The starting design is a 91-residue helical minibinder against the transcriptional antiterminator Rof from Bacteroidota.

Target sequence: MPESKYIPISCTFHDRLEHWSVSKTTVKVIYLVDDKTTEVRAVISDVFARNGADYALLAPSDDRAAFMVRLDYILSVDGIPLTPHC

Starting binder sequence: SSVYDEMRAAAEEAGLSEDDLAFARRVIADLEAEFAGEDGENPSEETLLRMAMAIQAAMEKNRGSRSDEAMNALREMRKISFLRIRDLHNQ

All structures and binding effects described here are computed, not measured.

The binder meets Rof with helix 3, helix 4 and the loop between them. Its Gln56, Arg78, Phe82, Leu83 and Arg86 lie along the target's helical stretch from Cys11 to Val22. Its Arg63, Asp68, Asn72 and Arg75 face the target's strands and turn from Val47 to Asp54. Two binder glutamates sit near like charges: Glu60 by target Asp54, and Glu76 by target Asp46.

## Step 1: E60T

E60T, in helix 3, comes out far behind the starting design in the prediction. Threonine removes the negative charge beside target Asp54, yet the binder can no longer be placed reliably on Rof. The contacts do not explain this, though threonine's branched side chain may suit the helix less well.

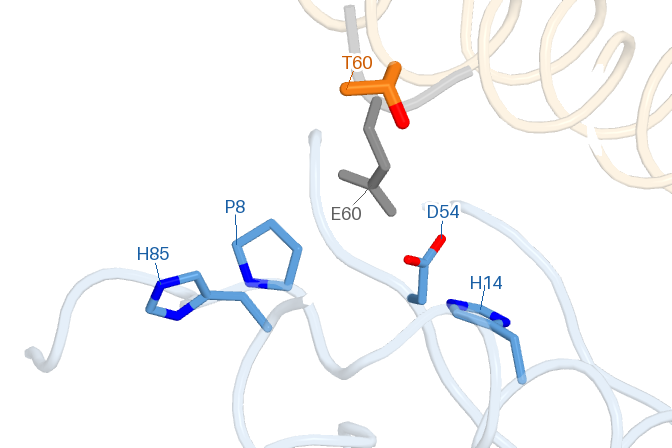
E60T near target Pro8, His14 and Asp54, with the old side chain gray, the new one orange and target residues blue. Dashes in these pictures mark polar contacts in a single prediction; the text follows the consensus of the predictions, so the two can differ.

## Step 2: R78Q

With R78Q in helix 4, predicted binding is much weaker. Arg78 rests against target His14, hydrogen-bonds to its backbone and forms a salt bridge with target Asp15. The glutamine variant finds no dependable binding position, probably because a shorter, neutral side chain cannot keep that charge pair.

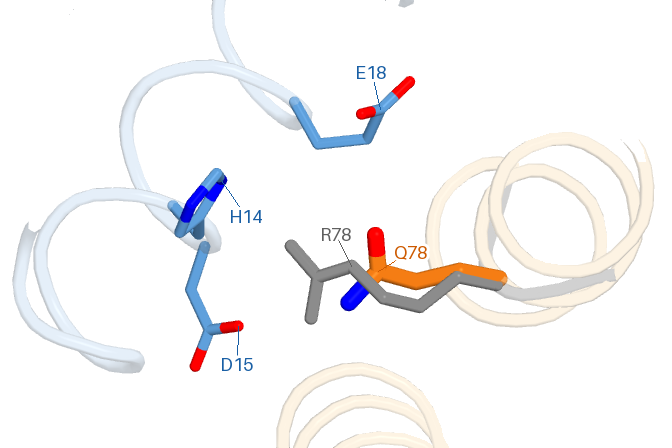
R78Q overlaid on the earlier pose, with target His14, Asp15 and Glu18.

## Step 3: R63V/F82Y

The calculation strongly disfavors R63V/F82Y. In the loop, Arg63 touches target Tyr6 and Gly52, bonds to the Gly52 backbone and pairs with target Asp54. In helix 4, Phe82 lies against target Asp15, Glu18, His19 and Val22. The variant's placement is uncertain, and this step cannot divide the blame.

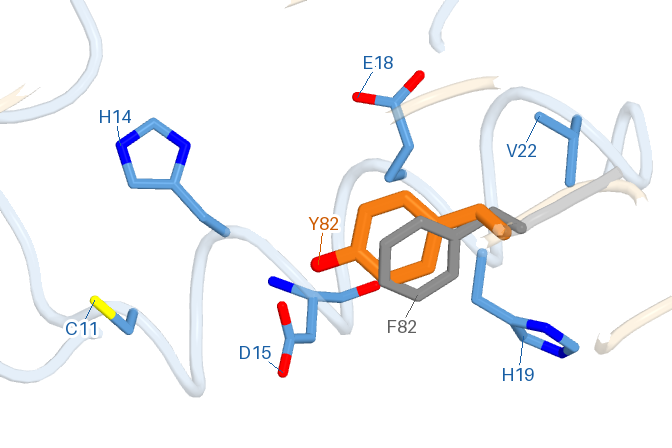
F82Y overlaid on the earlier pose, among target Asp15, Glu18, His19 and Val22.

## Step 4: Q56G

Q56G, in helix 3, is predicted to be very harmful. Gln56 fits against target Cys11 and His14 and hydrogen-bonds to the histidine. With glycine, no convincing complex emerges. Both the missing side chain and a more flexible helix could contribute.

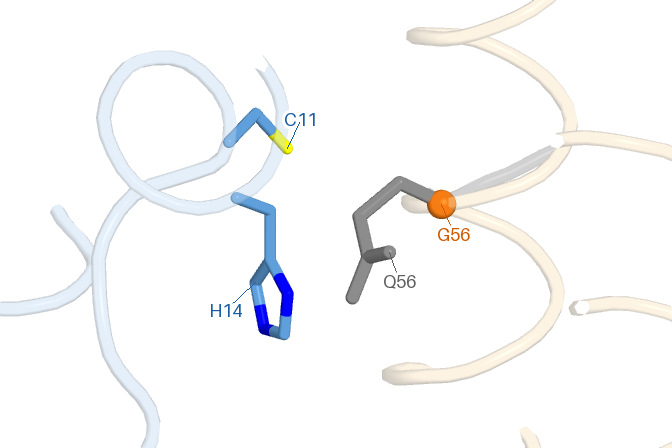
Q56G superimposed on the earlier pose, beside target Cys11 and His14.

## Step 5: R63Y/R75I

R63Y/R75I falls far behind in the prediction. Tyrosine cannot reproduce the salt bridge from Arg63 to target Asp54, while isoleucine replaces a helix 4 arginine that lies along target Val47 and Phe48. The variant has no trustworthy docked arrangement, and either mutation could be responsible.

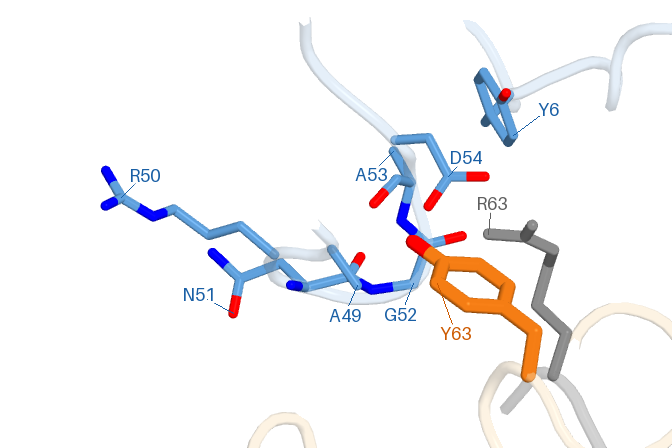
R63Y overlaid on the earlier pose, near target Tyr6, Gly52 and Asp54.

## Step 6: S65E

S65E, in the loop, comes out ahead of the starting design in the prediction. Neither serine nor glutamate keeps a steady contact with Rof, so the gain has no direct explanation at the interface. An effect on loop shape or overall charge is possible. The mutation is carried forward in the best design so far.

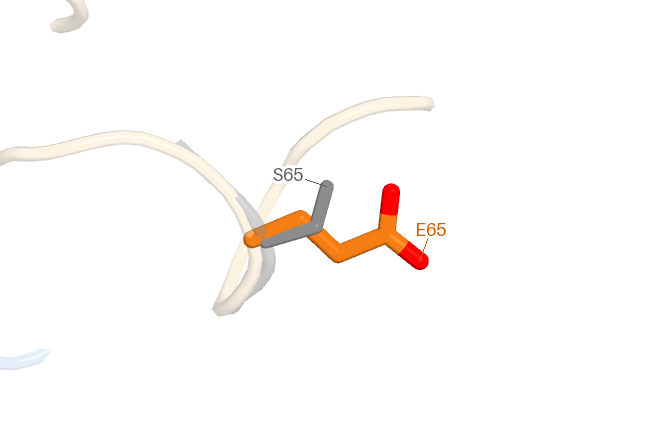
S65E, with no target residue close enough to draw.

## Step 7: R63Y

Added alone to the S65E design, R63Y makes predicted binding much weaker. Arg63 touches target Tyr6, bonds to the backbone of target Gly52 and pairs with target Asp54. Tyrosine leaves the binder without a reliable placement, suggesting that a large neutral ring cannot stand in for the charged group.

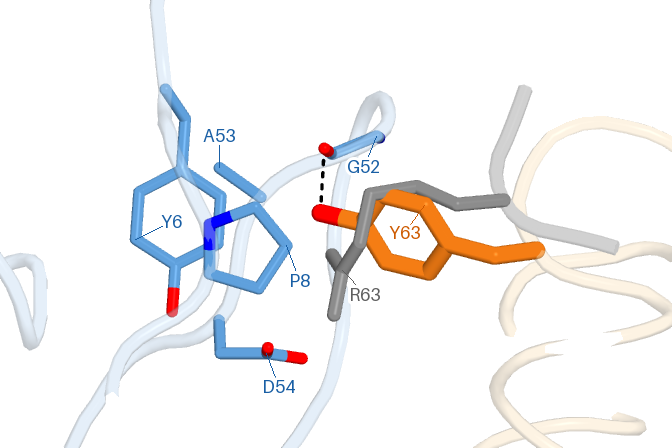
R63Y beside target Tyr6, Pro8, Gly52 and Asp54.

## Step 8: R63N

R63N is also heavily disfavored by the calculation. Asparagine can donate hydrogen bonds, but it lacks the length and charge that arginine brings to target Gly52 and Asp54, and the complex becomes uncertain. The valine, tyrosine and asparagine variants are all consistent with a need for a long, positive side chain here.

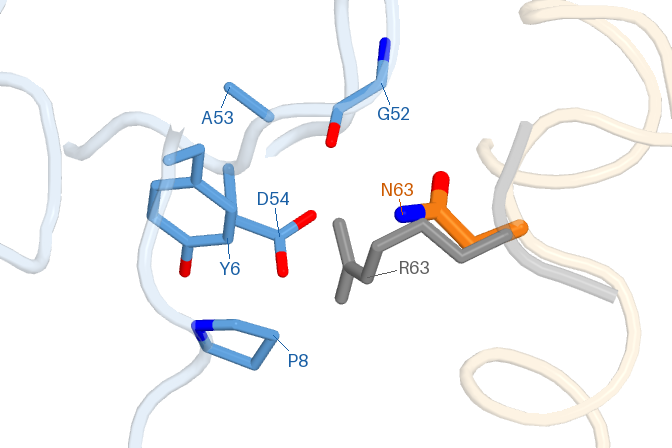
R63N superimposed on the earlier pose, with target Tyr6, Gly52 and Asp54.

## Step 9: F82Y

On its own, F82Y lands far behind the best design so far in the prediction. It adds only a hydroxyl to the ring that sits among target Asp15, Glu18, His19 and Val22, yet no clear binding mode remains. The site may lack room for that group, or bury it without a suitable partner.

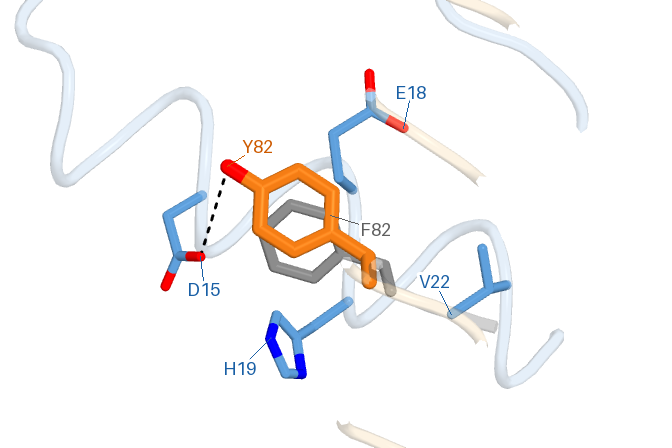
F82Y among target Asp15, Glu18, His19 and Val22.

## Step 10: M71Y

Predicted binding is far weaker with M71Y, in helix 4. Met71 only grazes target Ala49, so there is little direct contact to lose, but the tyrosine variant cannot be docked with confidence. Perhaps flexible, nonpolar methionine fits this edge of the interface in a way that a rigid ring does not.

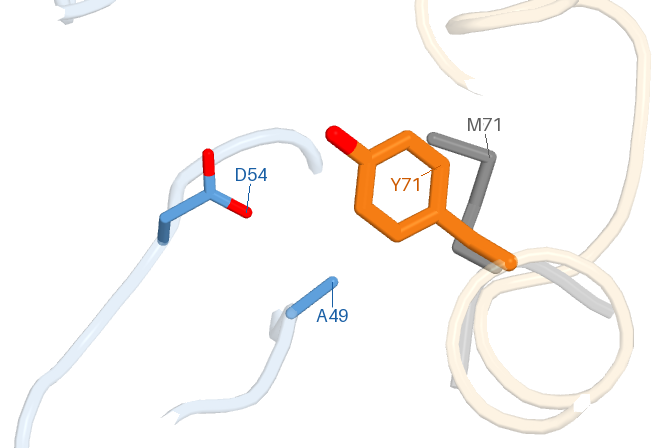
M71Y near target Ala49 and Asp54.

## Step 11: R75E

The charge reversal R75E is predicted to be severely harmful. In the best design so far, Arg75 lies against target Val47 and Phe48 and also forms a salt bridge with target Asp54. Glutamate would turn that attraction into repulsion, a likely reason why the variant has no well-defined position on Rof.

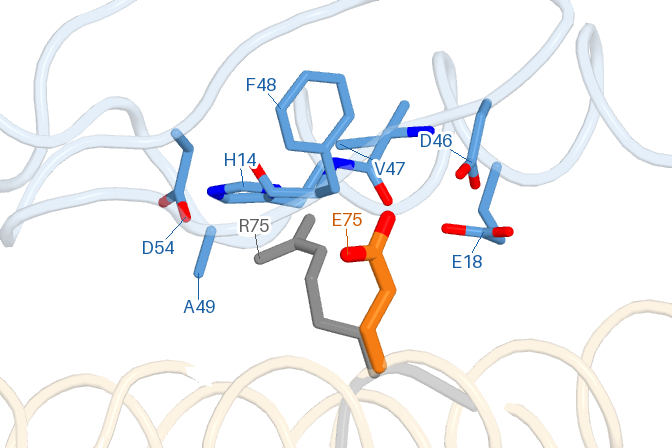
R75E overlaid on the earlier pose, with target Val47, Phe48 and Asp54.

## Step 12: M53Q

The calculation favors M53Q, in helix 3. Where Met53 only brushes target Asp15, Gln53 hydrogen-bonds to it and rests against target Cys11. Binder Arg63 also gains packing against target Gly52. An amide plausibly suits the acidic neighbor better than methionine does, offering a donor at similar reach. M53Q joins S65E in the best design so far.

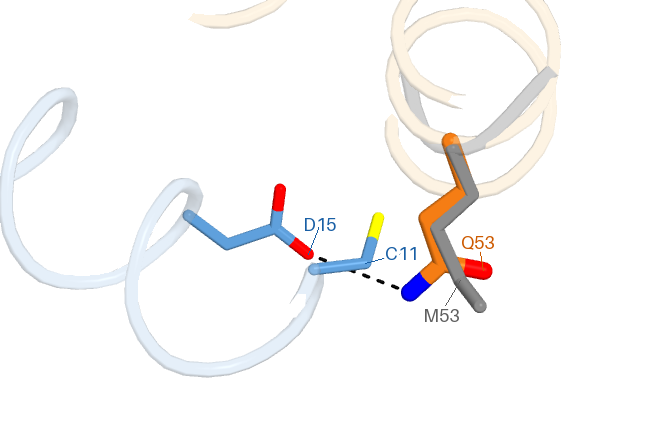
M53Q beside target Cys11 and Asp15.

## Step 13: A33R/R75H

With A33R/R75H, predicted binding is stronger. Position 33, in helix 2, has no lasting contact with Rof before or after. His75 keeps the packing against target Val47 and Phe48, adds target Ala49, and replaces the salt bridge to target Asp54 with a hydrogen bond. Elsewhere, binder Glu60 now touches target Pro8, and binder Asp68 bonds to the backbone of target Gly52.

A compact polar ring may suit this strand surface, but neither mutation is tried alone, so the credit cannot be assigned. Both are carried forward.

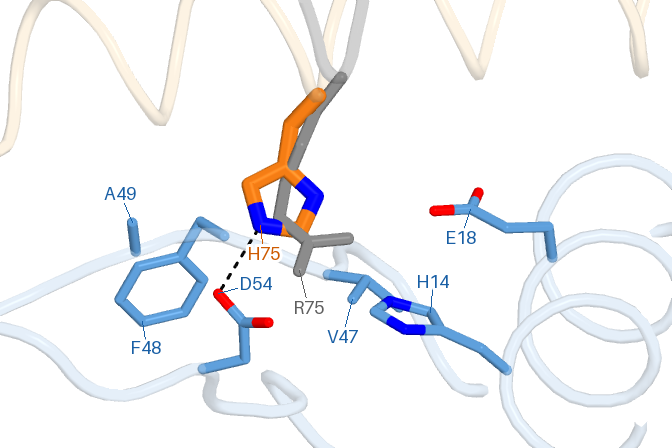
R75H with target Val47, Phe48, Ala49 and Asp54.

## Step 14: D68N

D68N, in helix 4, comes out far behind the best design so far in the prediction. Like aspartate, Asn68 leans on target Arg50 and bonds to the backbone of target Asn51 and Gly52. However, binder Gln56 loses contact with target Cys11, and binder Arg63 loses its hydrogen bond to target Gly52. The negative charge may matter beside target Arg50, even though the local contacts look unchanged.

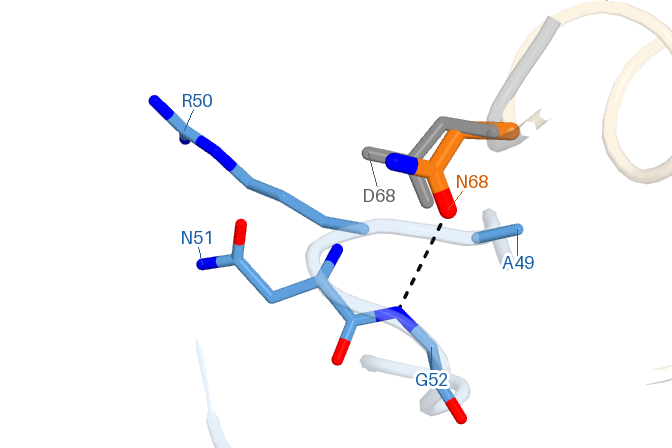
D68N beside target Arg50, Asn51 and Gly52.

## Step 15: D68R

D68R is strongly disfavored by the calculation. It puts a long, positive side chain where aspartate meets target Arg50 and the backbone of the turn, and the binder's placement becomes unreliable. Together with D68N, this suggests that the turn prefers a short, acidic partner.

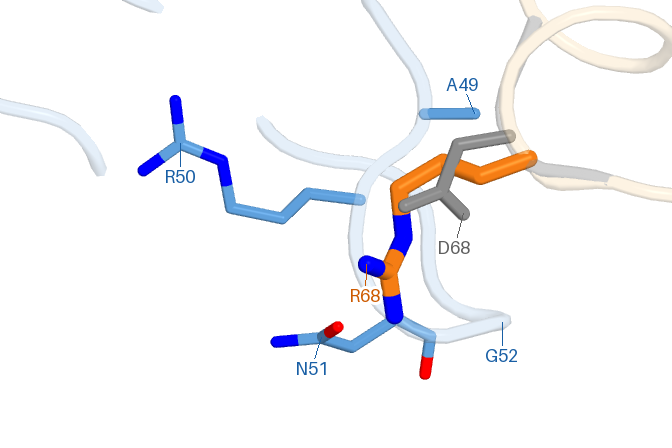
D68R superimposed on the earlier pose, near target Arg50, Asn51 and Gly52.

## Step 16: M59Y

M59Y, in helix 3, greatly weakens predicted binding. Met59 hardly reaches target Asp54, whereas Tyr59 contacts target Ala49 and Asp54 and hydrogen-bonds to the latter. Binder Arg63 also gains contact with target Pro8. In exchange, binder Glu60 loses that proline, and binder Gln56 loses its packing against target Cys11 and His14. The larger ring may make its contacts by displacing helix 3.

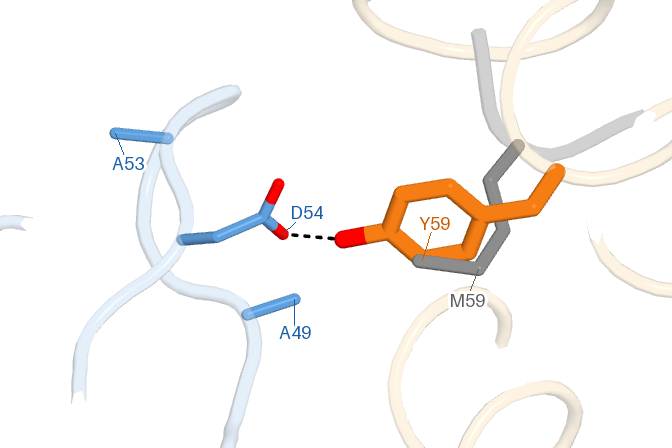
M59Y with target Ala49, Ala53 and Asp54.

## Step 17: M71D/R86V

The helix 4 pair M71D/R86V is predicted to be very harmful. Asp71 meets target Ala49 more fully than methionine does, but brings a charge against a nonpolar side chain. Val86 touches target His19, giving up arginine's packing and backbone hydrogen bond at target Val22. Binder Gln56 also loses target Cys11, and binder Asp68 loses its bond to target Gly52. Either mutation could account for the decline.

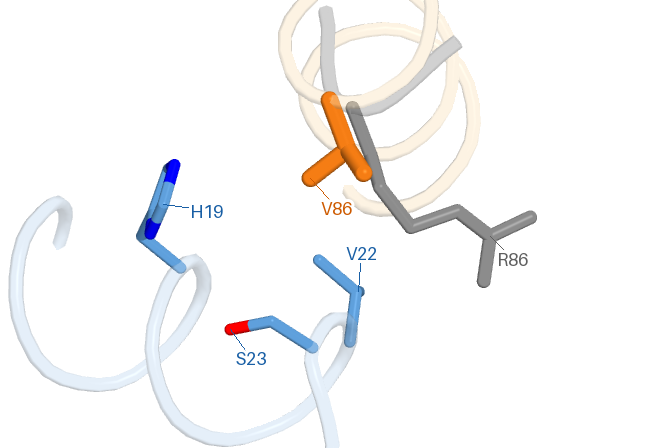
R86V near target His19, Val22 and Ser23.

## Step 18: L49E/N72V

L49E/N72V trails far behind in the prediction. Leu49, in helix 3, lightly touches target Asp15 and His19, so glutamate there may be repelled by the aspartate. Asn72, in helix 4, rests on target Ala49 and hydrogen-bonds to its backbone, which a valine side chain cannot do. No dependable complex emerges, and the two effects cannot be separated.

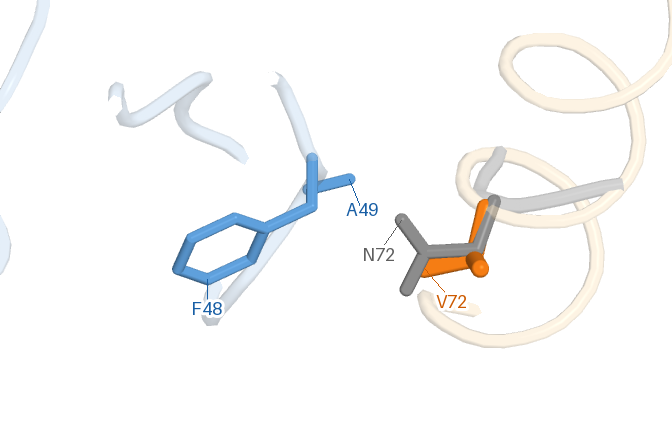
N72V overlaid on the earlier pose, with target Phe48 and Ala49.

## The final design and what Rof wants

The best design overall carries A33R/M53Q/S65E/R75H. It comes out far ahead of the start in the prediction, and its interface is modelled with confidence.

Final binder sequence: SSVYDEMRAAAEEAGLSEDDLAFARRVIADLEREFAGEDGENPSEETLLRMAQAIQAAMEKNRGERSDEAMNALHEMRKISFLRIRDLHNQ

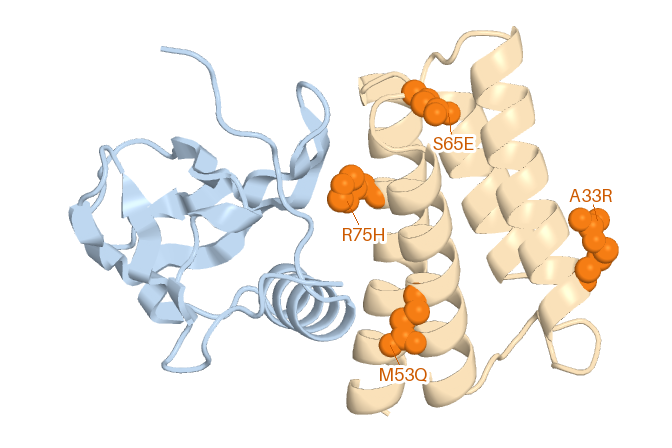
The final complex, with the target pale blue, the binder pale orange and side chains that differ from the start as orange spheres.

Along the target's helix, the predictions favor hydrogen-bonding amides at binder positions 53 and 56, facing target Asp15 and His14, and a positive Arg78 paired with target Asp15. Binder position 82 does much better with phenylalanine than with tyrosine. Binder Leu83, Ile85 and Arg86 cover target His19 and Val22, although their individual contributions are untested.

At the target's strands and turn, the predictions favor a long, positive Arg63 reaching target Asp54 and a short, acidic Asp68 beside target Arg50. Binder position 75 accommodates histidine or arginine, each able to lie along the strand and engage target Asp54. Binder Asn72 bonds to the backbone of target Ala49 and binder Lys79 pairs with target Asp46, but neither is tested alone. Glutamate is favored at binder position 65 despite having no steady contact.

The calculations argue against removing the charges at binder positions 63, 68 and 78, placing an acid at 75, putting glycine at 56 or threonine at 60, and swapping the methionines at 59 and 71 for tyrosine. They favor a new hydrogen bond where it leaves the neighboring contacts intact.